# A nanobody against a DUF559 domain-containing protein

The target, a DUF559 domain-containing protein from a Desulfurellales bacterium: MNDKADHFAAAWRIWAPAGVLPPEREFRFHYARKWRFDFAWPSRSVAVEVEGNAWHVRGGGRHMRDEDLEKYNAAAMAGWRILRFSPGMLRRQPDVCVGYVLVTLGVTP

The starting nanobody: QVQLVESGGGLVQVGGSLRLSCVVSGSTFIIYSVGWYRQAPGKRREMVADIDFIGETTYAGSVKGRFTISRDNAKKTSYLQMNNVKPEDTGVYYCRLTYRTSYWGQGTQVTVSS

The predicted pose of the binder on its target:
């Protein structure tokens, strides 16, 4: 079920400049665990995760499950730079979201 | 090649309004800060307003409350809305794109008359 990730794909299609390498979707980064990034540029160790409202758990705060924390720590140990966007961010400012990714990838001009 | 073209300059009466445009081609645009600078005869070029890639703005004290910078990423354009203009606003206005390196336009003349 990738409906939320499709928001980033749409933003990327509109705002990414020609000639920038497209991301790989549902990229497995770990040798043993079934962890995936929604989008990755493996040659640059950059990834994008589109986070849904499921992380607004009952009790009024955001909570990450331990497995999610383990995933992100493992990614950090492996040198990944992960950008996280909500569907709301992608709806309101898709150009800014793509801009964050382009800056992280080192795209010029 | 990156090109910046300013337009919208001209003669404006004291207290009036004018909108400048900077149209950019040959760049990604959305990753750049956009700045507007001005230069009066015999003076150094000075920053007037800046808008970074996420939309945060900065203004020189002399124009704060009177000028508004904006950007339209779809049109690769920045605007400088100049309200309640004063004689000291007279000068050549330049746009500048900044990310690692800077690109400048050729400028547009603004003349404030009484």
């Amino acid at each position: 079920m990738n409906d939320k990730a499709d928001h980033f794909a749409a933003a990327w299609r509109i705002w990414a400049p020609a000639g920038v390498l497209p991301p790989e979707r549902e990229f497995r980064f770990h040798y043993a665990r079934k962890w995936r990034f929604d989008f990755a540029w493996p040659s640059r160790s950059v990834a994008v995760e589109v986070e849904g409202n499921a992380w607004h758990v009952r009790g009024g705060g955001r909570h990450m499950r331990d497995e999610d924390l383990e995933k992100y720590n493992a990614a950090a140990m492996a040198g990944w730079r992960i950008l996280r966007f909500s569907p709301g961010m992608l709806r309101r400012q898709p150009d800014v979201c793509v801009g964050y990714v382009l800056v992280t990838l080192g795209v010029t001009p | 090649q990156v090109q910046l073209v300013e337009s919208g300059g001209g003669l404006v009466q004291v207290g009036g309004s004018l909108r400048l445009s900077c149209v950019v081609s040959g760049s990604t645009f959305i990753i750049y800060s956009v700045g507007w600078y001005r230069q009066a005869p015999g003076k150094r070029r000075e920053m007037v307003a800046d808008i970074d890639f996420i939309g945060e703005t900065t203004y020189a004290g002399s124009v704060k409350g009177r000028f508004t910078i904006s950007r339209d990423n779809a049109k690769k354009t920045s605007y400088l809305q100049m309200n309640n203009v004063k004689p000291e606003d007279t000068g050549v206005y330049y746009c500048r794109l900044t990310y690692r390196t800077s690109y400048w336009g050729q400028g547009t003349q603004v003349t404030v008359s009484s």

The site is largely nonpolar. It includes the target's helical residues Trp15, Asp95, Val96, Gly99, Tyr100, Leu102 and Val103, and its loop residues Pro17, Val107, Thr108 and Pro109. All structures and binding changes here are computational predictions, not measurements.

Each design makes substitutions in the baseline, the best nanobody so far, and is compared with it. Numbering runs sequentially along each chain rather than following an antibody scheme.

## CDR1 and CDR3 at the target's C-terminus

What does leucine in place of Thr28 do? This CDR1 threonine rests against the target's Pro17 and hydrogen-bonds to its Pro109 backbone. Predicted binding is about the same, so the baseline stays. Leucine touches the target's Pro17 and Val107, and the binder's Tyr99 gains a hydrogen bond to that valine's backbone. These gains may just offset losing the bonds to the target's Pro109 and the binder's Val2 contact with it.

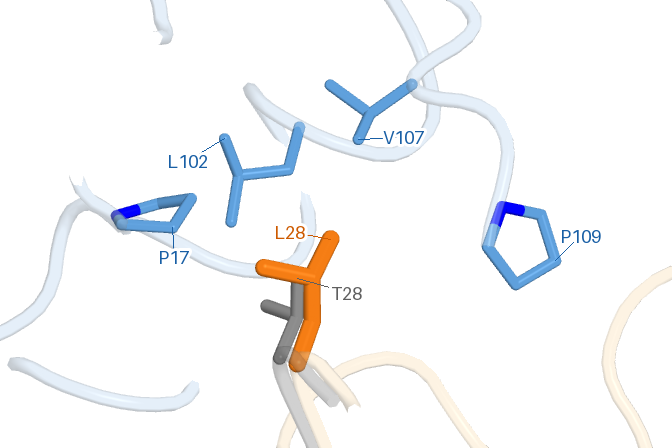
Leucine in place of Thr28 near the target's Pro17, Val107 and Pro109, with the old side chain gray, the new one orange and target residues blue. Only one of the repeated predictions is pictured each time, with dashes for its possible hydrogen bonds; the description keeps to bonds found in a majority of the models.

What about alanine in place of Thr28, asparagine in place of Ile30 and glutamine in place of Ile31? The isoleucines together cover the target's Trp15, Leu102 and Val103. This design is a far poorer predicted binder, with no reliable placement on the target. Amides probably suit this greasy patch badly, though no single substitution can be blamed.

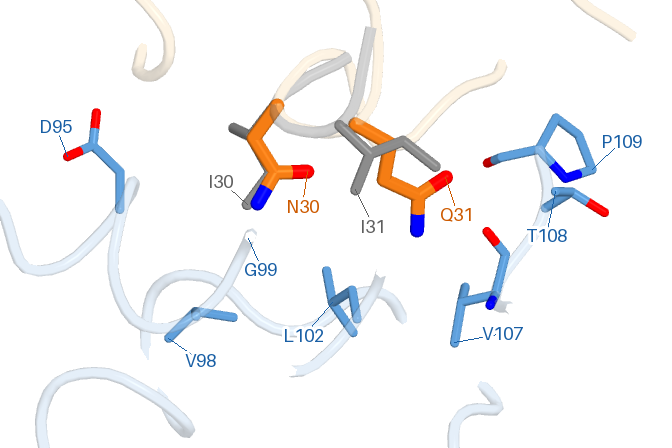
Asn30 and Gln31, laid onto the baseline pose, near the target's Val98, Gly99 and Leu102.

How does isoleucine in place of Tyr99 fare? This CDR3 tyrosine lies against the target's Val103 and Thr108. The result is a much poorer predicted binder, and its pose is uncertain. Nonpolar character alone seems insufficient, perhaps because isoleucine lacks the ring's reach.

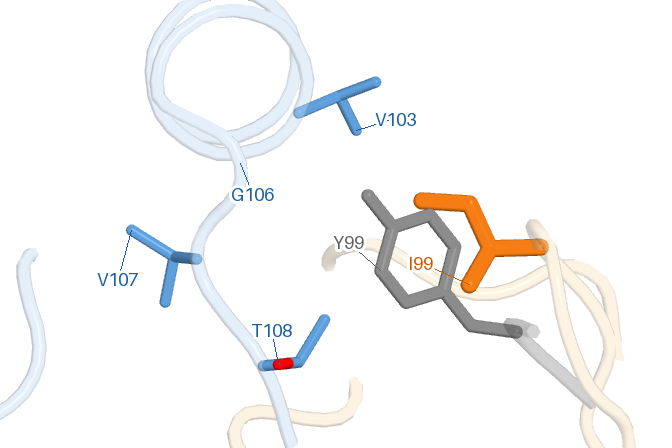
Isoleucine in place of Tyr99 near the target's Val103 and Thr108.

And serine in place of Tyr99, at that same contact? It too is a far poorer predicted binder without a dependable pose. Serine retains a hydroxyl but is probably too short to cover the surface the ring did.

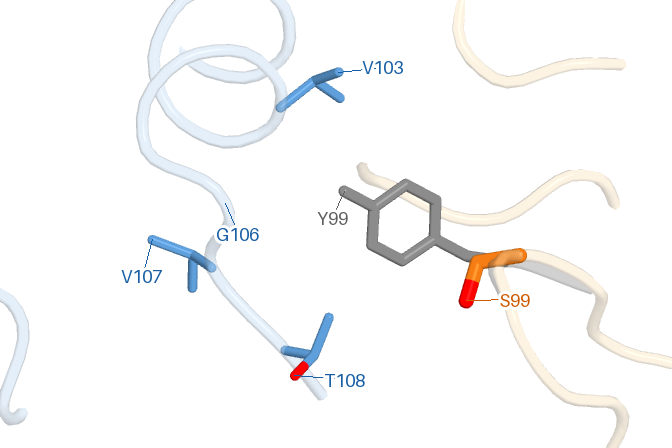
Serine in place of Tyr99, laid onto the baseline pose, near the target's Val103 and Thr108.

## The edge of CDR2

What happens with leucine in place of Gly55, which has no consistent target contact? The design is a better predicted binder and becomes the baseline. Leucine reaches the target's Val96, likely burying more nonpolar surface. The binder's Phe53 also gains the target's Val103, and its Tyr99 hydrogen-bonds to the target's Val107 backbone.

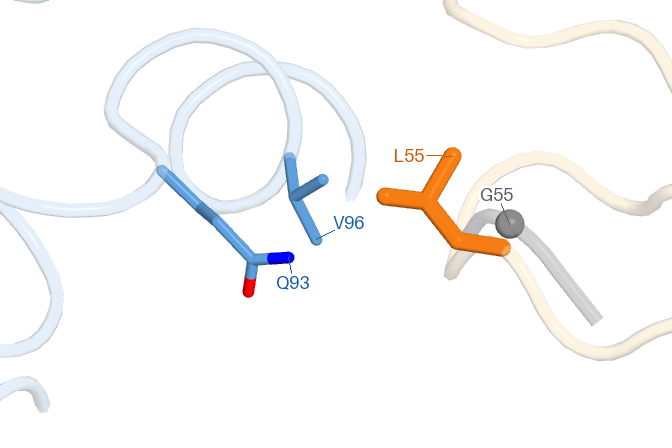
Leucine in place of Gly55 near the target's Gln93 and Val96.

## Around the target's Val107 and Pro109

What comes of phenylalanine in place of Tyr99, which now has that hydrogen bond alongside its contacts with the target's Val103 and Thr108? This is a poorer predicted binder. Of those interactions only the Val103 contact survives, and the binder's Thr28 loses its bond to the target's Pro109. In this setting the hydroxyl appears to help position the loops.

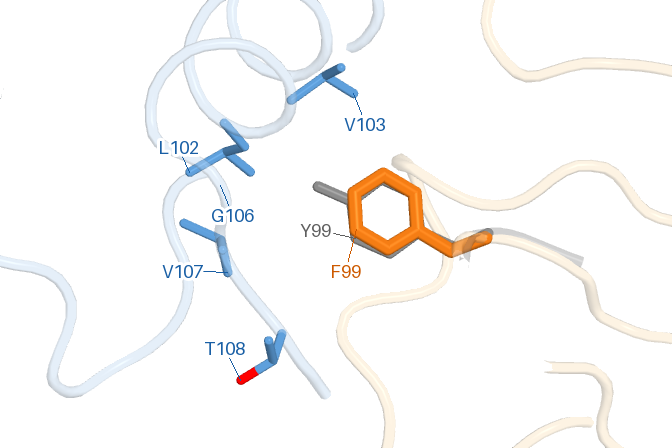
Phenylalanine in place of Tyr99 near the target's Val103, Val107 and Thr108.

How does leucine in place of Thr28 behave with the binder's Leu55 present? The threonine still touches the target's Pro17 and bonds to its Pro109 backbone. This time the design is a better predicted binder and is carried forward. Leucine spans the target's Pro17, Leu102 and Val107. The Leu102 contact, absent in the earlier attempt, may tip the balance.

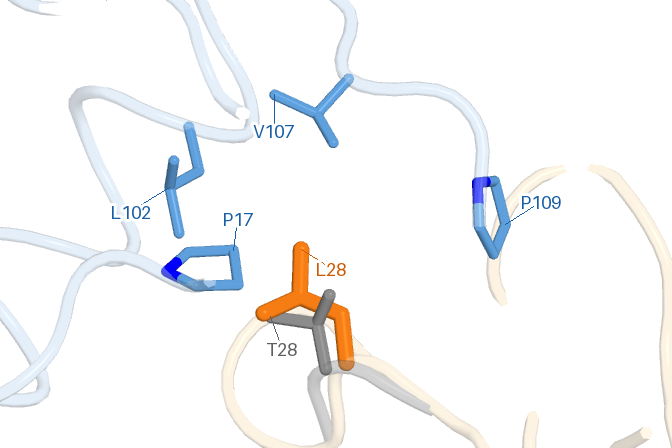
Leucine in place of Thr28 near the target's Pro17, Leu102 and Val107.

What follows from leucine in place of Ser27, phenylalanine in place of Tyr99 and serine in place of Arg100? The binder's Ser27 makes no stable contact, and its Arg100 only grazes the target's Gly106 and Thr108. The tyrosine now meets the target's Val103, Val107 and Pro109, keeping its hydrogen bond. The combination is a far poorer predicted binder. With no trustworthy pose, contacts cannot reveal the cause.

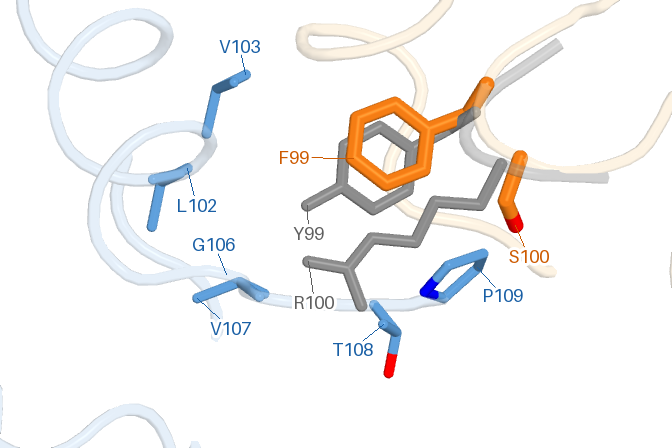
Phe99 and Ser100 near the target's Val103, Gly106, Val107 and Thr108.

What does phenylalanine in place of Tyr99 do alone, starting from those same contacts? It makes a much poorer predicted binder. The ring touches only the target's Pro109, and the hydrogen bond is gone. With these neighbors, the hydroxyl may be what holds the ring against the target's valines.

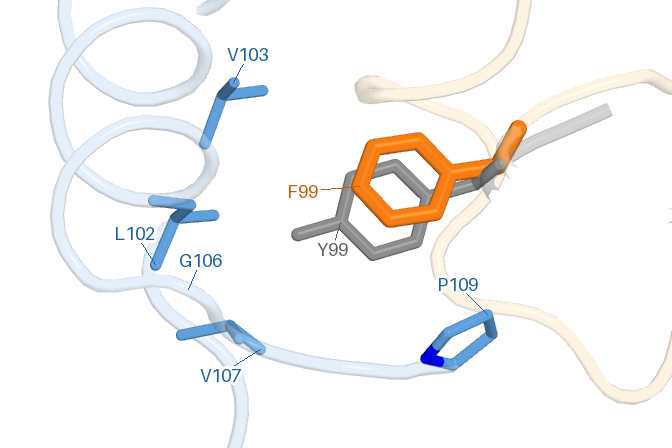
Phenylalanine in place of Tyr99 near the target's Val103, Val107 and Pro109.

## CDR1 and CDR2 along the helix and tail

What is the effect of proline in place of Ile54, a CDR2 residue lying against the target's Val96 and Tyr100? The design is a far poorer predicted binder. Proline keeps only the target's Tyr100. The binder's Phe53 picks up the target's Val96, while its Tyr99 loses the target's Val103. Proline's short reach and constrained backbone may disturb the fit.

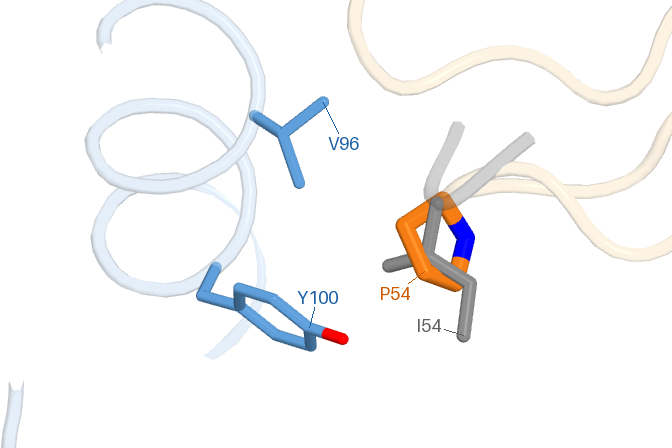
Proline in place of Ile54 near the target's Val96 and Tyr100.

How about glycine in place of Tyr32, the CDR1 ring against the target's Pro109? This is a much poorer predicted binder. Glycine makes no lasting contact, and the binder's Tyr99 again loses the target's Val103. New contacts from the binder's Leu28 and Ile31, to the target's Pro109 and Gly99 respectively, do not compensate. Removing the whole side chain probably leaves a gap or loosens the loop.

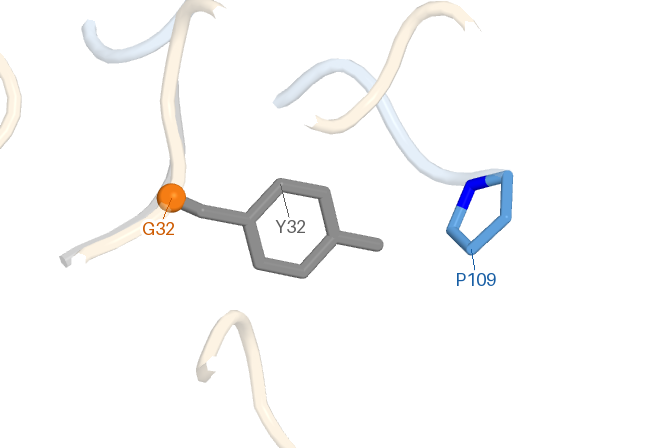
Glycine in place of Tyr32 beside the target's Pro109.

What results from valine in place of Ile30, aspartate in place of Ile31 and asparagine in place of Phe53? The original trio covers the target's Trp15, Gly99, Tyr100, Leu102 and Val103. The design is a far poorer predicted binder and finds no convincing pose. Burying polar groups here is plausibly costly, but the three effects cannot be separated.

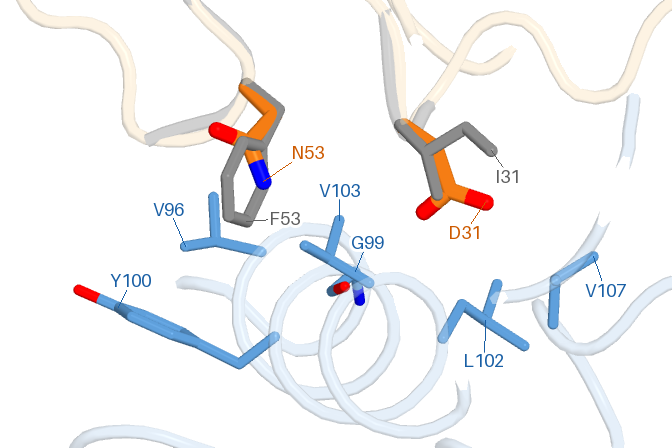
Asp31 and Asn53, laid onto the baseline pose, near the target's Gly99, Tyr100, Leu102 and Val103.

What about just glutamate in place of Phe53, whose ring sits over the target's Gly99, Tyr100 and Val103? Again the design is a far poorer predicted binder, with its placement unresolved. The target's glycine leaves room for a flat ring against the helix, whereas a carboxylate would likely shed water without finding a partner.

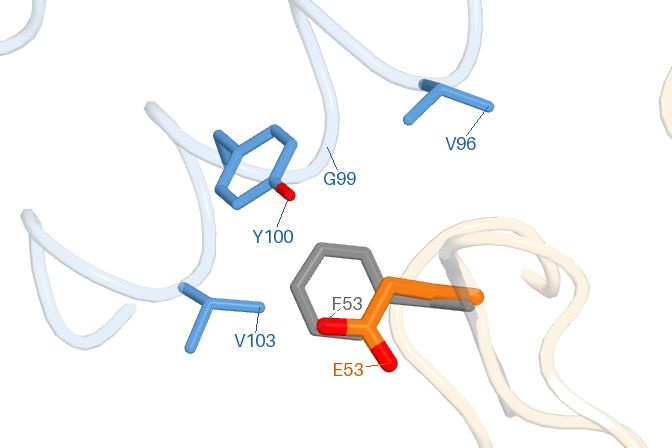
Glutamate in place of Phe53, laid onto the baseline pose, near the target's Gly99, Tyr100 and Val103.

How do leucine in place of Ile30, threonine in place of Ile31 and valine in place of Phe53 fare on the patch from the target's Trp15 to its Val103? Together they give a much poorer predicted binder with no reliable pose. No charge is added, so size and shape may matter too, although individual effects remain unknown.

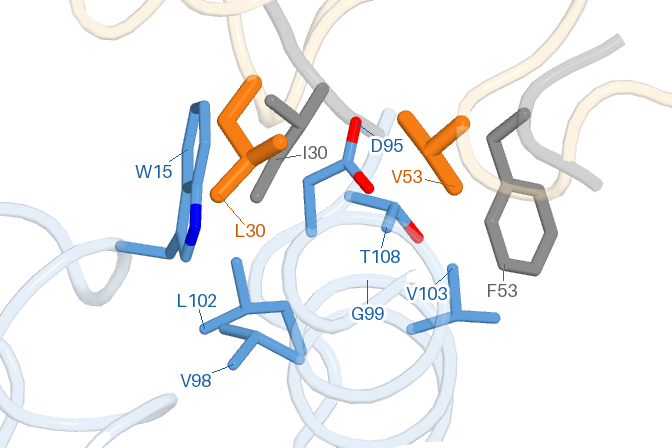
Leu30 and Val53 near the target's Trp15, Gly99, Leu102 and Val103.

## The loops surrounding the target's Pro109

What happens with leucine in place of Ser27, valine in place of Tyr32 and phenylalanine in place of Tyr99? The serine has no regular contact, both tyrosines touch the target's Pro109, and the binder's Tyr99 also holds the target's Val103 and Val107. This design is a better predicted binder and becomes the baseline. All three new side chains meet the target's Pro109, as does the binder's Leu28, while its Ile31 gains the target's Gly99 and Thr108. A nonpolar cluster around the proline may make up for the lost hydrogen bond. Since the phenylalanine alone was unfavorable, the credit belongs to the combination.

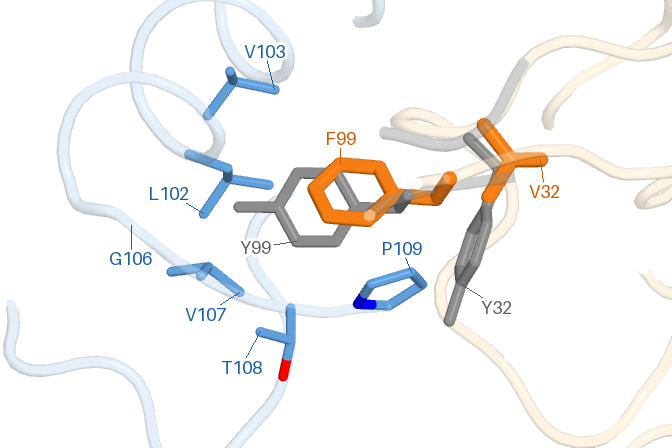
Val32 and Phe99 near the target's Val103, Val107, Thr108 and Pro109.

What does phenylalanine in place of Leu28 do, where leucine now touches the target's Pro17 and Pro109? It yields a poorer predicted binder. The ring keeps both prolines and adds the target's Leu102, so contacts do not explain the decline. Its rigid bulk may fit less comfortably.

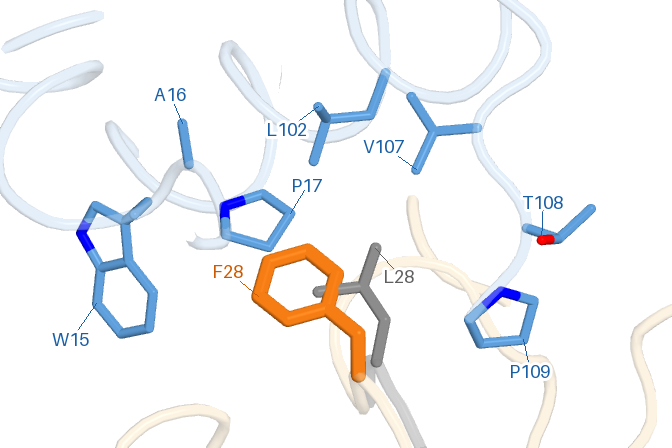
Phenylalanine in place of Leu28 near the target's Pro17, Leu102 and Pro109.

And aspartate in place of Ser102, a CDR3 residue with no persistent target contact? Predicted binding is essentially unchanged, and the baseline stands. Aspartate also stays clear of the target, which probably explains the tolerance, although the binder's Ile31 loses the target's Thr108.

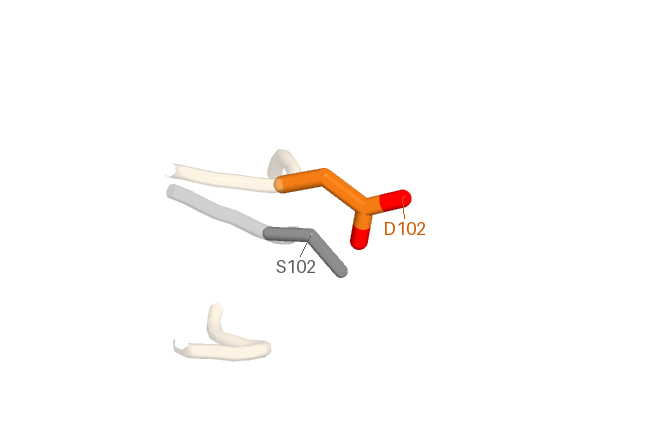
Aspartate in place of Ser102, with no target residue close enough to draw.

## What the target wants

The best design carries Leu27, Leu28, Val32, Leu55 and Phe99. It is a far better predicted binder than the starting nanobody, with moderate confidence in its modelled interface.

Its sequence: QVQLVESGGGLVQVGGSLRLSCVVSGLLFIIVSVGWYRQAPGKRREMVADIDFILETTYAGSVKGRFTISRDNAKKTSYLQMNNVKPEDTGVYYCRLTFRTSYWGQGTQVTVSS

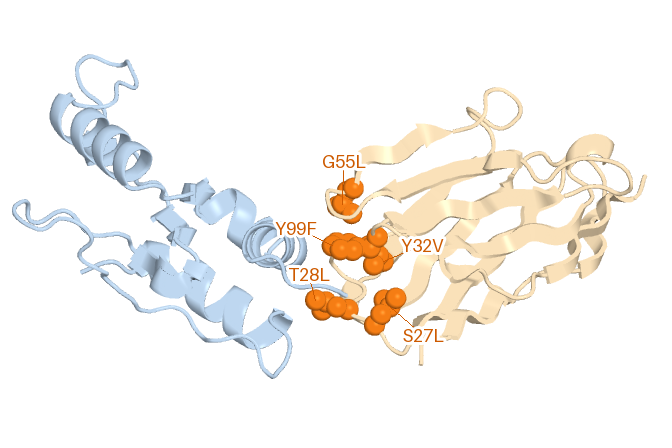
The final complex, with the target pale blue, the binder pale orange and side chains that differ from the start as orange spheres.

The predictions favor broad nonpolar coverage of the helix. The binder's Ile30 and Ile31, altered only in combinations, cover the target's Trp15, Leu102 and Val103. Its aromatic Phe53 lies over the target's Gly99, while its aliphatic Ile54 and Leu55 meet the target's Val96. At the edge, the binder's framework Asn73 hydrogen-bonds to the target's Asp95, a pairing never varied.

Around the target's Pro109, the predictions favor leucines at binder positions 27 and 28 with valine at 32 and phenylalanine at 99, taken as a set. Without that set, tyrosine is preferred at 99.

In the binder, they argue against polar or charged replacements across the 30, 31 and 53 patch, proline at 54, glycine at 32, phenylalanine at 28 and isoleucine or serine at 99.